# Mutating a minibinder against SigX

The target was RNA polymerase sigma factor SigX from *Ferrimicrobium*.

Target sequence: MSQFGIEDFPEVLRQAQRGDEVAFRVLYRTYHPNLLRFLRSRLAVDAEDVASEVWVSVSKGLQKFTGDEVAFRAWIFATARRRTIDLYRRRAVRPQITVEMDVEDLSDTPASEQLEIDEAVAALVAGLTDEQAEIVLLRVLGGLSAKEVGTLVGKSEASVRVIQHRSLAKIAENLKDKA

Starting binder sequence: MSEKIREKVRAVIEALDANDEKASDKALEDLEEEIEAEGADELEELLAIVEILKGMSFKARHIFKFSLKYYLD

This is the structural model for those sequences.
């Protein structure tokens, strides 16, 4: 039941690069759940649309991708971050009402379990600044190193580690106070 | 990072994979005790993660599985 990591990532990647649809679905099933949780934490309504855009971009670039599994996750989350910034820019210029959060999309799933996990992600970052939340979520949901997170957010590795350390300590204290 | 720490991180991941809440609770307590016994500064981040996991509902702990696997390598 691991939603994270692939035991033989190089082989699965190679198969997907050759057009093997089963291998591509393995990549999708492995990384999509945490990608979607990251996007739902960052976006009120457009998380599924942005996730779809990420997978379209990954599909188009897959044959040319080189790197290990960590680089692949970094590519996914870098793409998601860029699309999120572009979406914020579009909303600042032109407000719009979307229907992507209609409750009917939740009717045929174990809604209580999905809600519990989404609430846990929200609670994890509650009380953090936007920057702190992004760093924590890239580390936790993305599984990226502090160096990789630093590259994405434009900070040194040392700065990311300090911010993460303070943020995780704050989260831990908040959870103890509620228990 | 010591092999004892890695073994206990692996036990947490295994408990989550088995969907076994009691094993997960015990594995987290064992990991916390070993981190505190070693006292290494490099383990402070992992300790915070363990404390967060202990405060989370069992079903939500799965969001940290990749973070935990990172500590195995």
């Amino acid at each position: 039941m691991s939603q994270f990591g692939i035991e033989d990532f190089p082989e699965v990647l190679r198969q997907a690069q050759r057009g093997d649809e089963v291998a591509f679905r393995v990549l999708y099933r492995t990384y999509h759940p945490n990608l979607l949780r990251f996007l739902r934490s960052r976006l009120a309504v457009d998380a599924e649309d942005v996730a779809s855009e990420v997978w379209v971009s990954v599909s188009k670039g897959l044959q040319k991708f080189t790197g290990d599994e960590v680089a692949f996750r970094a590519w996914i989350f870098a793409t998601a971050r860029r699309r999120t910034i572009d979406l914020y820019r579009r909303r600042a210029v032109r407000p719009q009402i979307t229907v992507e959060m209609d409750v009917e999309d939740l009717s045929d799933t174990p809604a209580s379990e999905q809600l519990e996990i989404d609430e846990a992600v929200a609670a994890l970052v509650a009380g953090l600044t936007d920057e702190q939340a992004e760093i924590v979520l890239l580390r936790v949901l993305g599984g990226l190193s502090a160096k990789e997170v630093g590259t994405l957010v434009g900070k040194s590795e040392a700065s990311v580690r300090v911010i993460q350390h303070r943020s995780l300590a704050k989260i831990a204290e908040n959870l103890k106070d509620k228990a | 990072m010591s092999e004892k720490i890695r073994e206990k991180v692996r036990a947490v991941i295994e408990a989550l994979d088995a969907n076994d809440e009691k094993a997960s609770d015990k594995a987290l307590e064992d990991l916390e005790e070993e981190i505190e016994a070693e006292g290494a500064d490099e383990l402070e981040e992992l300790l915070a993660i363990v404390e967060i996991l202990k405060g989370m509902s069992f079903k939500a702990r799965h969001i940290f599985k990749f973070s935990l696997k990172y500590y195995l390598d």

Every structure and outcome here reflects a computational prediction of the interface, and none was measured at the bench.

## I63K

Binder residue I63, on helix 4, lightly brushed the target's N34, R37, I117, V121, L124, V140 and L141. With lysine there, predicted affinity fell sharply. The mutant could not be placed reliably on the target, so it offered no new contacts to interpret. The surroundings were mostly aliphatic, and burying a charge among them, near R37, was probably too costly.

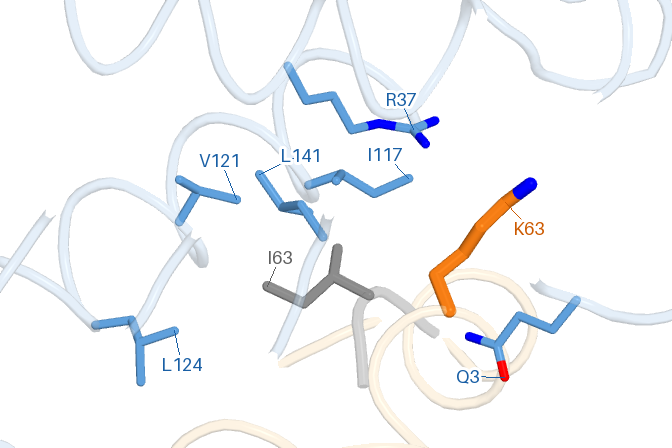
I63K, with the old side chain in gray, the new one in orange, and target residues including R37, I117, L124 and L141 in blue. Only one of the repeated predictions is pictured each time, with dashes for its possible hydrogen bonds; the description keeps to bonds found in a majority of the models.

## I63W

This mutant put tryptophan in place of the same isoleucine, beside the target's I117, L124 and L141. The change was predicted to be severely damaging, and again no trustworthy binding mode emerged. Since a bulky aromatic fared as poorly as a charge, the site seemed to need something both nonpolar and compact, however light the isoleucine's contacts looked.

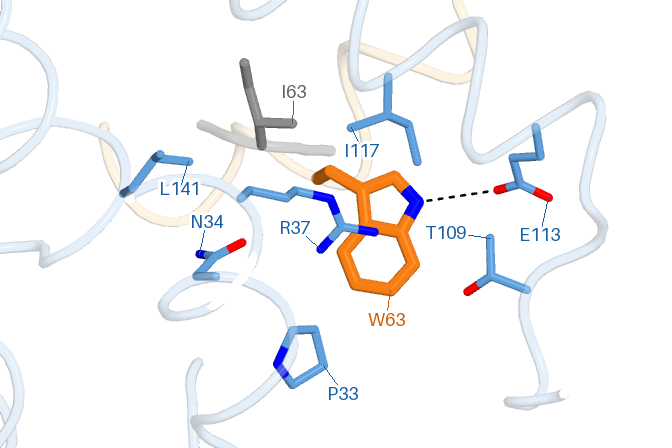
I63W among target residues including N34, R37, I117 and L141.

## E51Q

On binder helix 3, E51 lay against the target's K176 and formed a salt bridge with it. Its neutral counterpart, glutamine, was predicted to be tolerated, and the starting design remained the current lead. Q51 gave up the lysine and only grazed target A172 and L175. The salt bridge apparently contributed little, as is common when water competes for both charges.

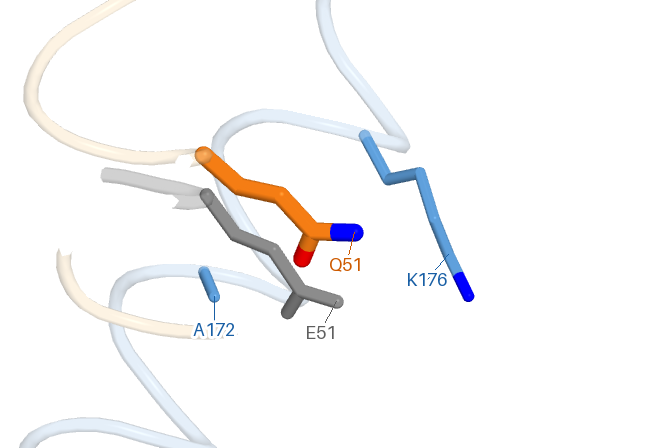
E51Q beside target residues A172 and K176.

## E45D

The binder's E45, also on helix 3, made a salt bridge to target R139 and a hydrogen bond to Q164. When it was shortened to aspartate, the modelled interaction got stronger, and this mutant became the current lead.

D45 traded those partners for a hydrogen bond to target H165 and close contact with H165 and L168. Elsewhere, binder I49 met target L168, binder D17 hydrogen-bonded to the backbone of target Q3, and the E51 salt bridge disappeared. The shorter side chain may have let helix 3 settle more snugly against the target helix.

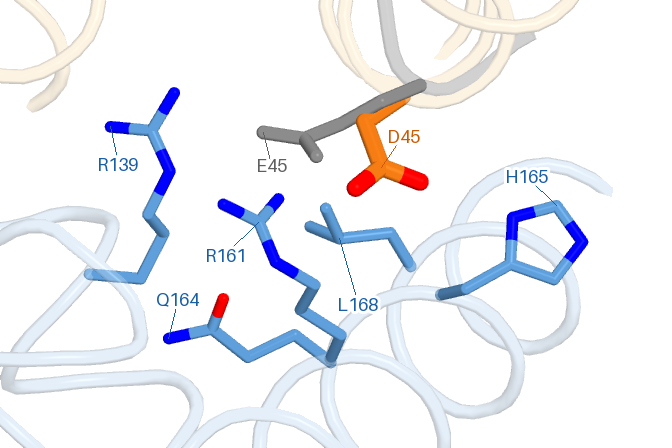
E45D with target residues R139, R161, Q164, H165 and L168.

## L16K

L16, on binder helix 1, rested against F4 in a loop near the target's N-terminus. The lysine mutant was predicted to bind worse than the current lead and was set aside. K16 found no lasting partner on the target, so the likely cost was the hydrophobic contact between leucine and the phenyl ring.

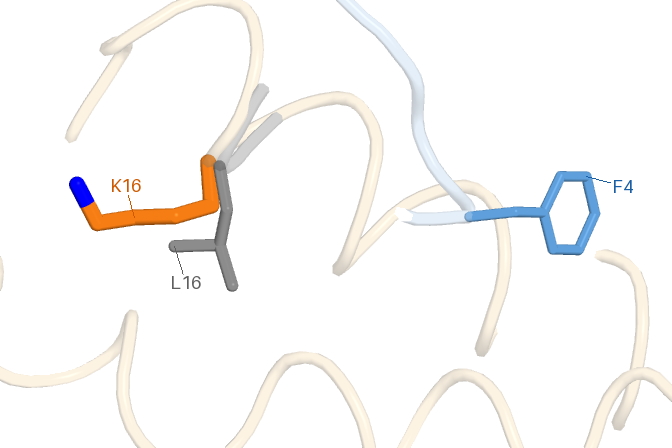
L16K next to target residue F4.

## D45F

Phenylalanine replaced the binder's D45, which had hydrogen-bonded to target H165 and leaned on L168. The modelled interface deteriorated, so aspartate stayed. F45 lay against target R139, Q164 and L168, while binder D17 lost its hold on target Q3 and F4. The ring could not reproduce the bond to H165, and taken with the glutamate result, this suggested a preference for a short polar side chain.

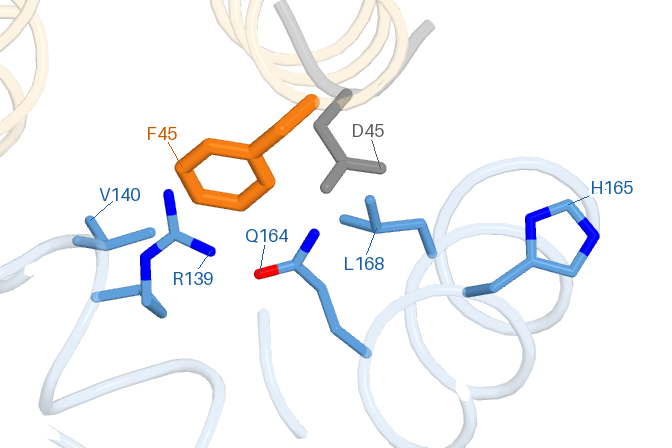
D45F with target residues R139, V140, Q164, H165 and L168.

## L68F

Binder L68, on helix 4, had no consistent contact with the target. Changing it to phenylalanine made the modelled interaction weaker, and the mutation was dropped. F68 just reached target F4, which binder F66 now touched too, but the backbone of binder I63 lost a hydrogen bond to target N34, and binder D17 lost packing against target Q3. The larger ring may have nudged helix 4 for little return.

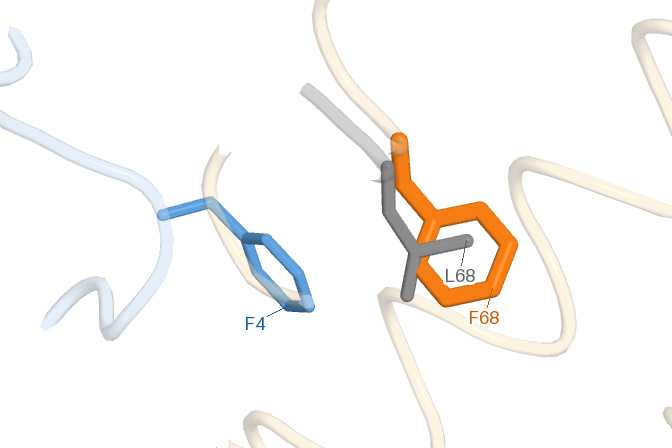
L68F near target residue F4.

## I52W

I52, on binder helix 3, nestled against the target's I171, A172 and L175. Tryptophan at this position brought a steep fall in predicted affinity and was not kept.

W52 retained I171 but otherwise turned to target A120 and L124, and the whole binder shifted. New contacts formed around binder S57, I63 and F64, while binder E44 and D45 lost their respective packing and hydrogen bond with target H165. The indole was probably too large to fit without displacing helix 3.

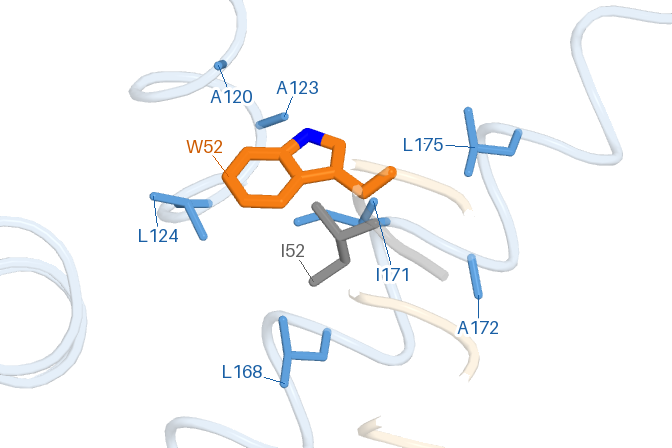
I52W among target residues including A120, L124, I171 and L175.

## F64H

The binder's F64, on helix 4, sat against target L124 and V140. With histidine in its place, the modelled interface deteriorated badly, leaving the current lead unchanged. H64 held on to V140 but lost L124. Binder D17 also lost packing against target Q3 and F4, and the return of the E51 salt bridge did not compensate. A smaller, more polar ring presumably covered this greasy patch poorly.

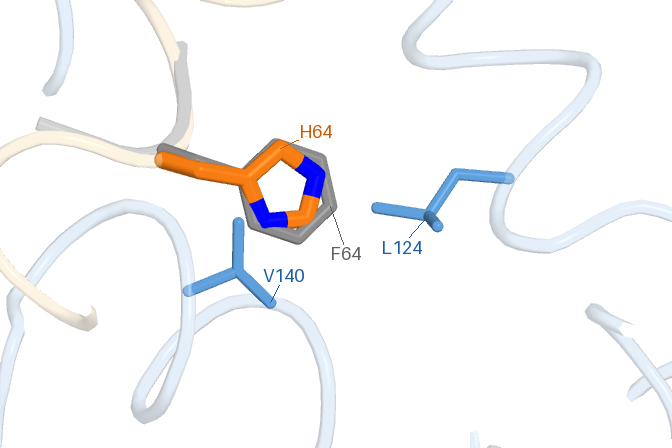
F64H with target residues L124 and V140.

## I52L

Here binder I52, in contact with target I171, A172 and L175, was exchanged for its isomer leucine. The mutant was predicted to bind far worse, so isoleucine was retained.

L52 still touched I171 and L175 but no longer A172, and binder D45 and D17 each lost some contact with the target. Those modest changes did not fully explain so large an effect. Together with the tryptophan result, it suggested that the site was sensitive to isoleucine's β-branched shape as well as its size.

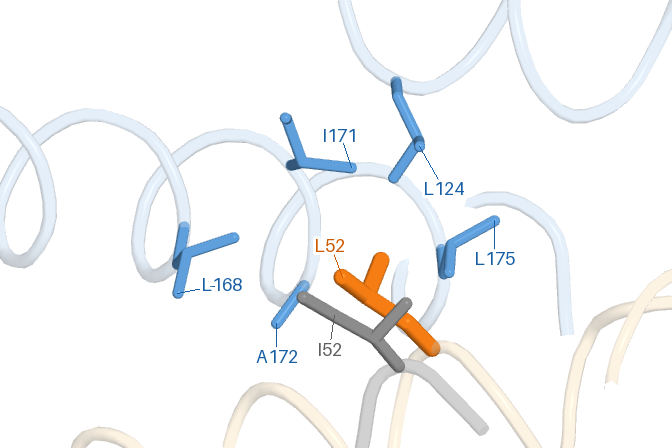
I52L with target residues L124, L168, I171, A172 and L175.

## E14W

E14, on binder helix 1, made no sustained contact with the target. Predicted affinity hardly moved when it became tryptophan, and the mutation was not carried forward. W14 found no stable partner either, although binder D17 picked up target S2. A large hydrophobic side chain apparently added nothing without a surface to cover.

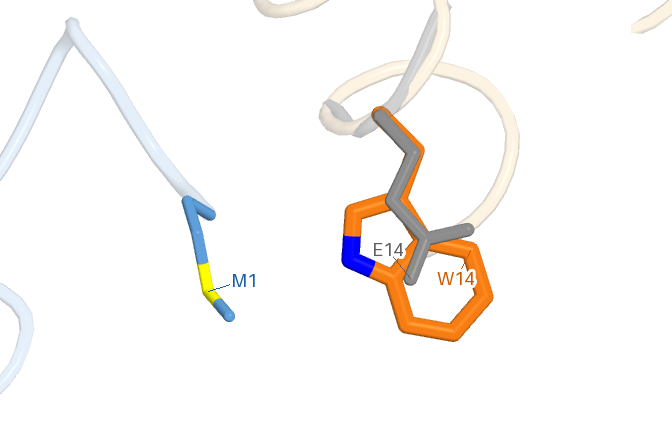
E14W near target residue M1.

## A48Y

Tyrosine was introduced at A48 on binder helix 3, where the methyl group had touched target L168. Predicted affinity rose, making E45D/A48Y the current lead. Y48 kept L168 and extended to target H165 and A169. The ring probably covered helical surface that alanine could not reach, enough to outweigh binder D17 losing its hydrogen bond to target Q3 and its contact with F4.

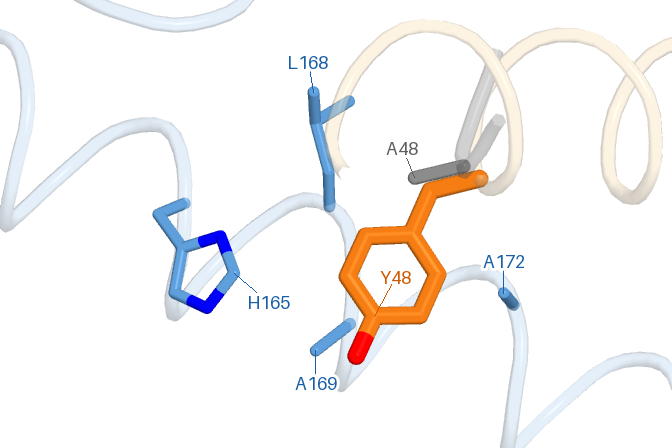
A48Y with target residues H165, L168, A169 and A172.

## F66Y

On binder helix 4, F66 contacted the target's T30, Y31, N34 and R73. Adding a hydroxyl to make tyrosine was predicted to be advantageous, and the mutation joined the current lead.

Y66 stayed with R73 but exchanged the other partners for the target's G142 and G143. Binder K59 gained contact with target E116, and binder I63 with target V140, while hydrogen bonds from binder D45 to target Q164 and from the I63 backbone to target N34 were lost. The more polar ring may have suited the accessible backbone at the glycines, though no hydrogen bond from the hydroxyl was evident.

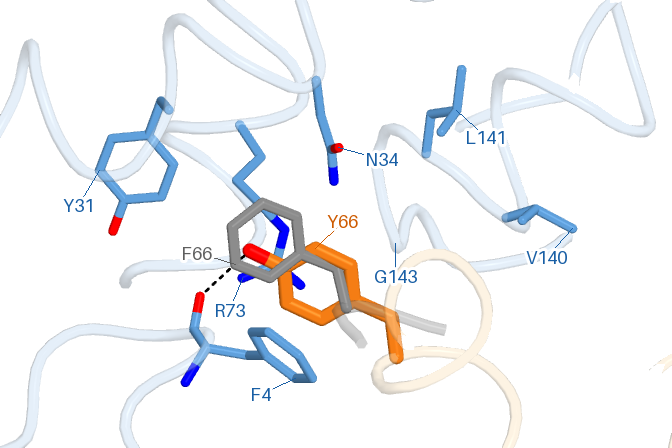
F66Y among target residues including Y31, N34, R73 and G143.

## L47K

Binder L47 lay on helix 3 with no regular partner on the target. Replacing it with lysine left the modelled interaction about as strong as before, and the current lead stood. K47 did not engage the target either. Although adjacent to Y48, it was probably turned away from the interface by the twist of the helix.

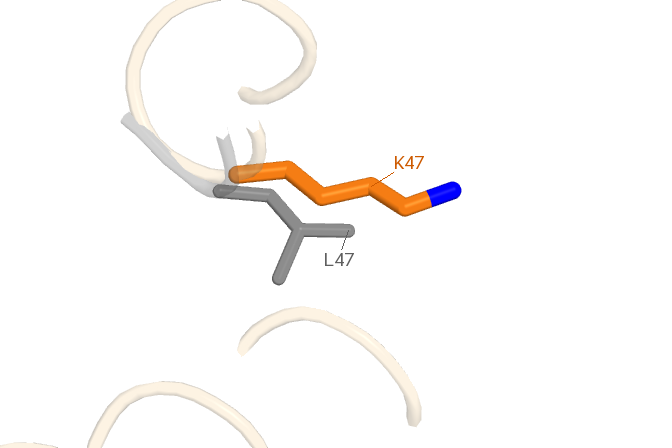
L47K, with no target residue near enough to be drawn.

## E32K

This mutation reversed the charge of E32 on binder helix 2, a residue without persistent target contacts. The mutant was predicted to bind about equally well and was not adopted. K32 also stayed clear of the target, so the charge here was probably too remote to matter.

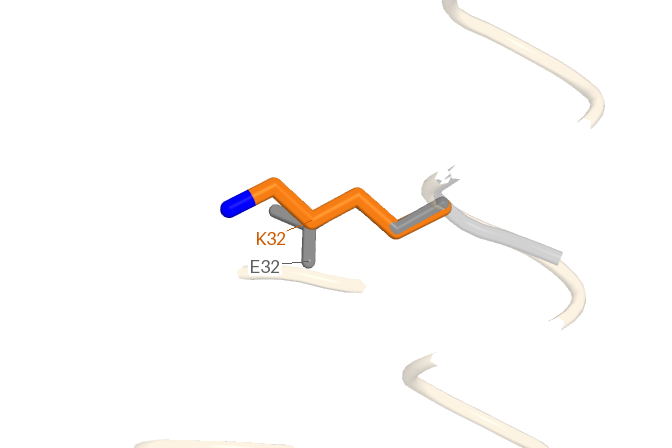
E32K, with no target residue within drawing range.

## The final design and what SigX wants

The best design carried E45D/A48Y/F66Y. It was predicted to bind far better than the starting design, and its interface was modelled with confidence.

Final binder sequence: MSEKIREKVRAVIEALDANDEKASDKALEDLEEEIEAEGADELEDLLYIVEILKGMSFKARHIFKYSLKYYLD

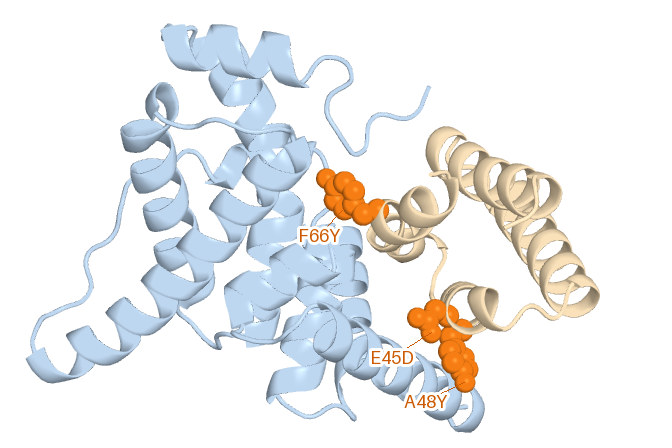
The final complex, with the target in pale blue, the binder in pale orange and the E45D/A48Y/F66Y side chains as orange spheres.

The predictions favored a closely fitted hydrophobic core on binder helices 3 and 4: isoleucine at 52 against target I171, A172 and L175, a compact aliphatic residue at 63 against V140 and L141, and phenylalanine at 64 over L124 and V140. Every replacement tried at these positions sharply lowered predicted affinity, whether it added charge, polarity or bulk or merely moved a branch.

The modelled gains came around that core, from a short, hydrogen-bonding aspartate at binder position 45 facing target H165, a tyrosine at 48 along L168, A169 and A172, and a tyrosine at 66 by R73, G142 and G143. The predictions also favored keeping leucine at binder position 16, which had met target F4, and avoiding phenylalanine at 45 and 68. The mutations at binder positions 14, 32, 47 and 51 made little difference, suggesting that this target rewards a close fit at the interface more than adjustments of charge around it.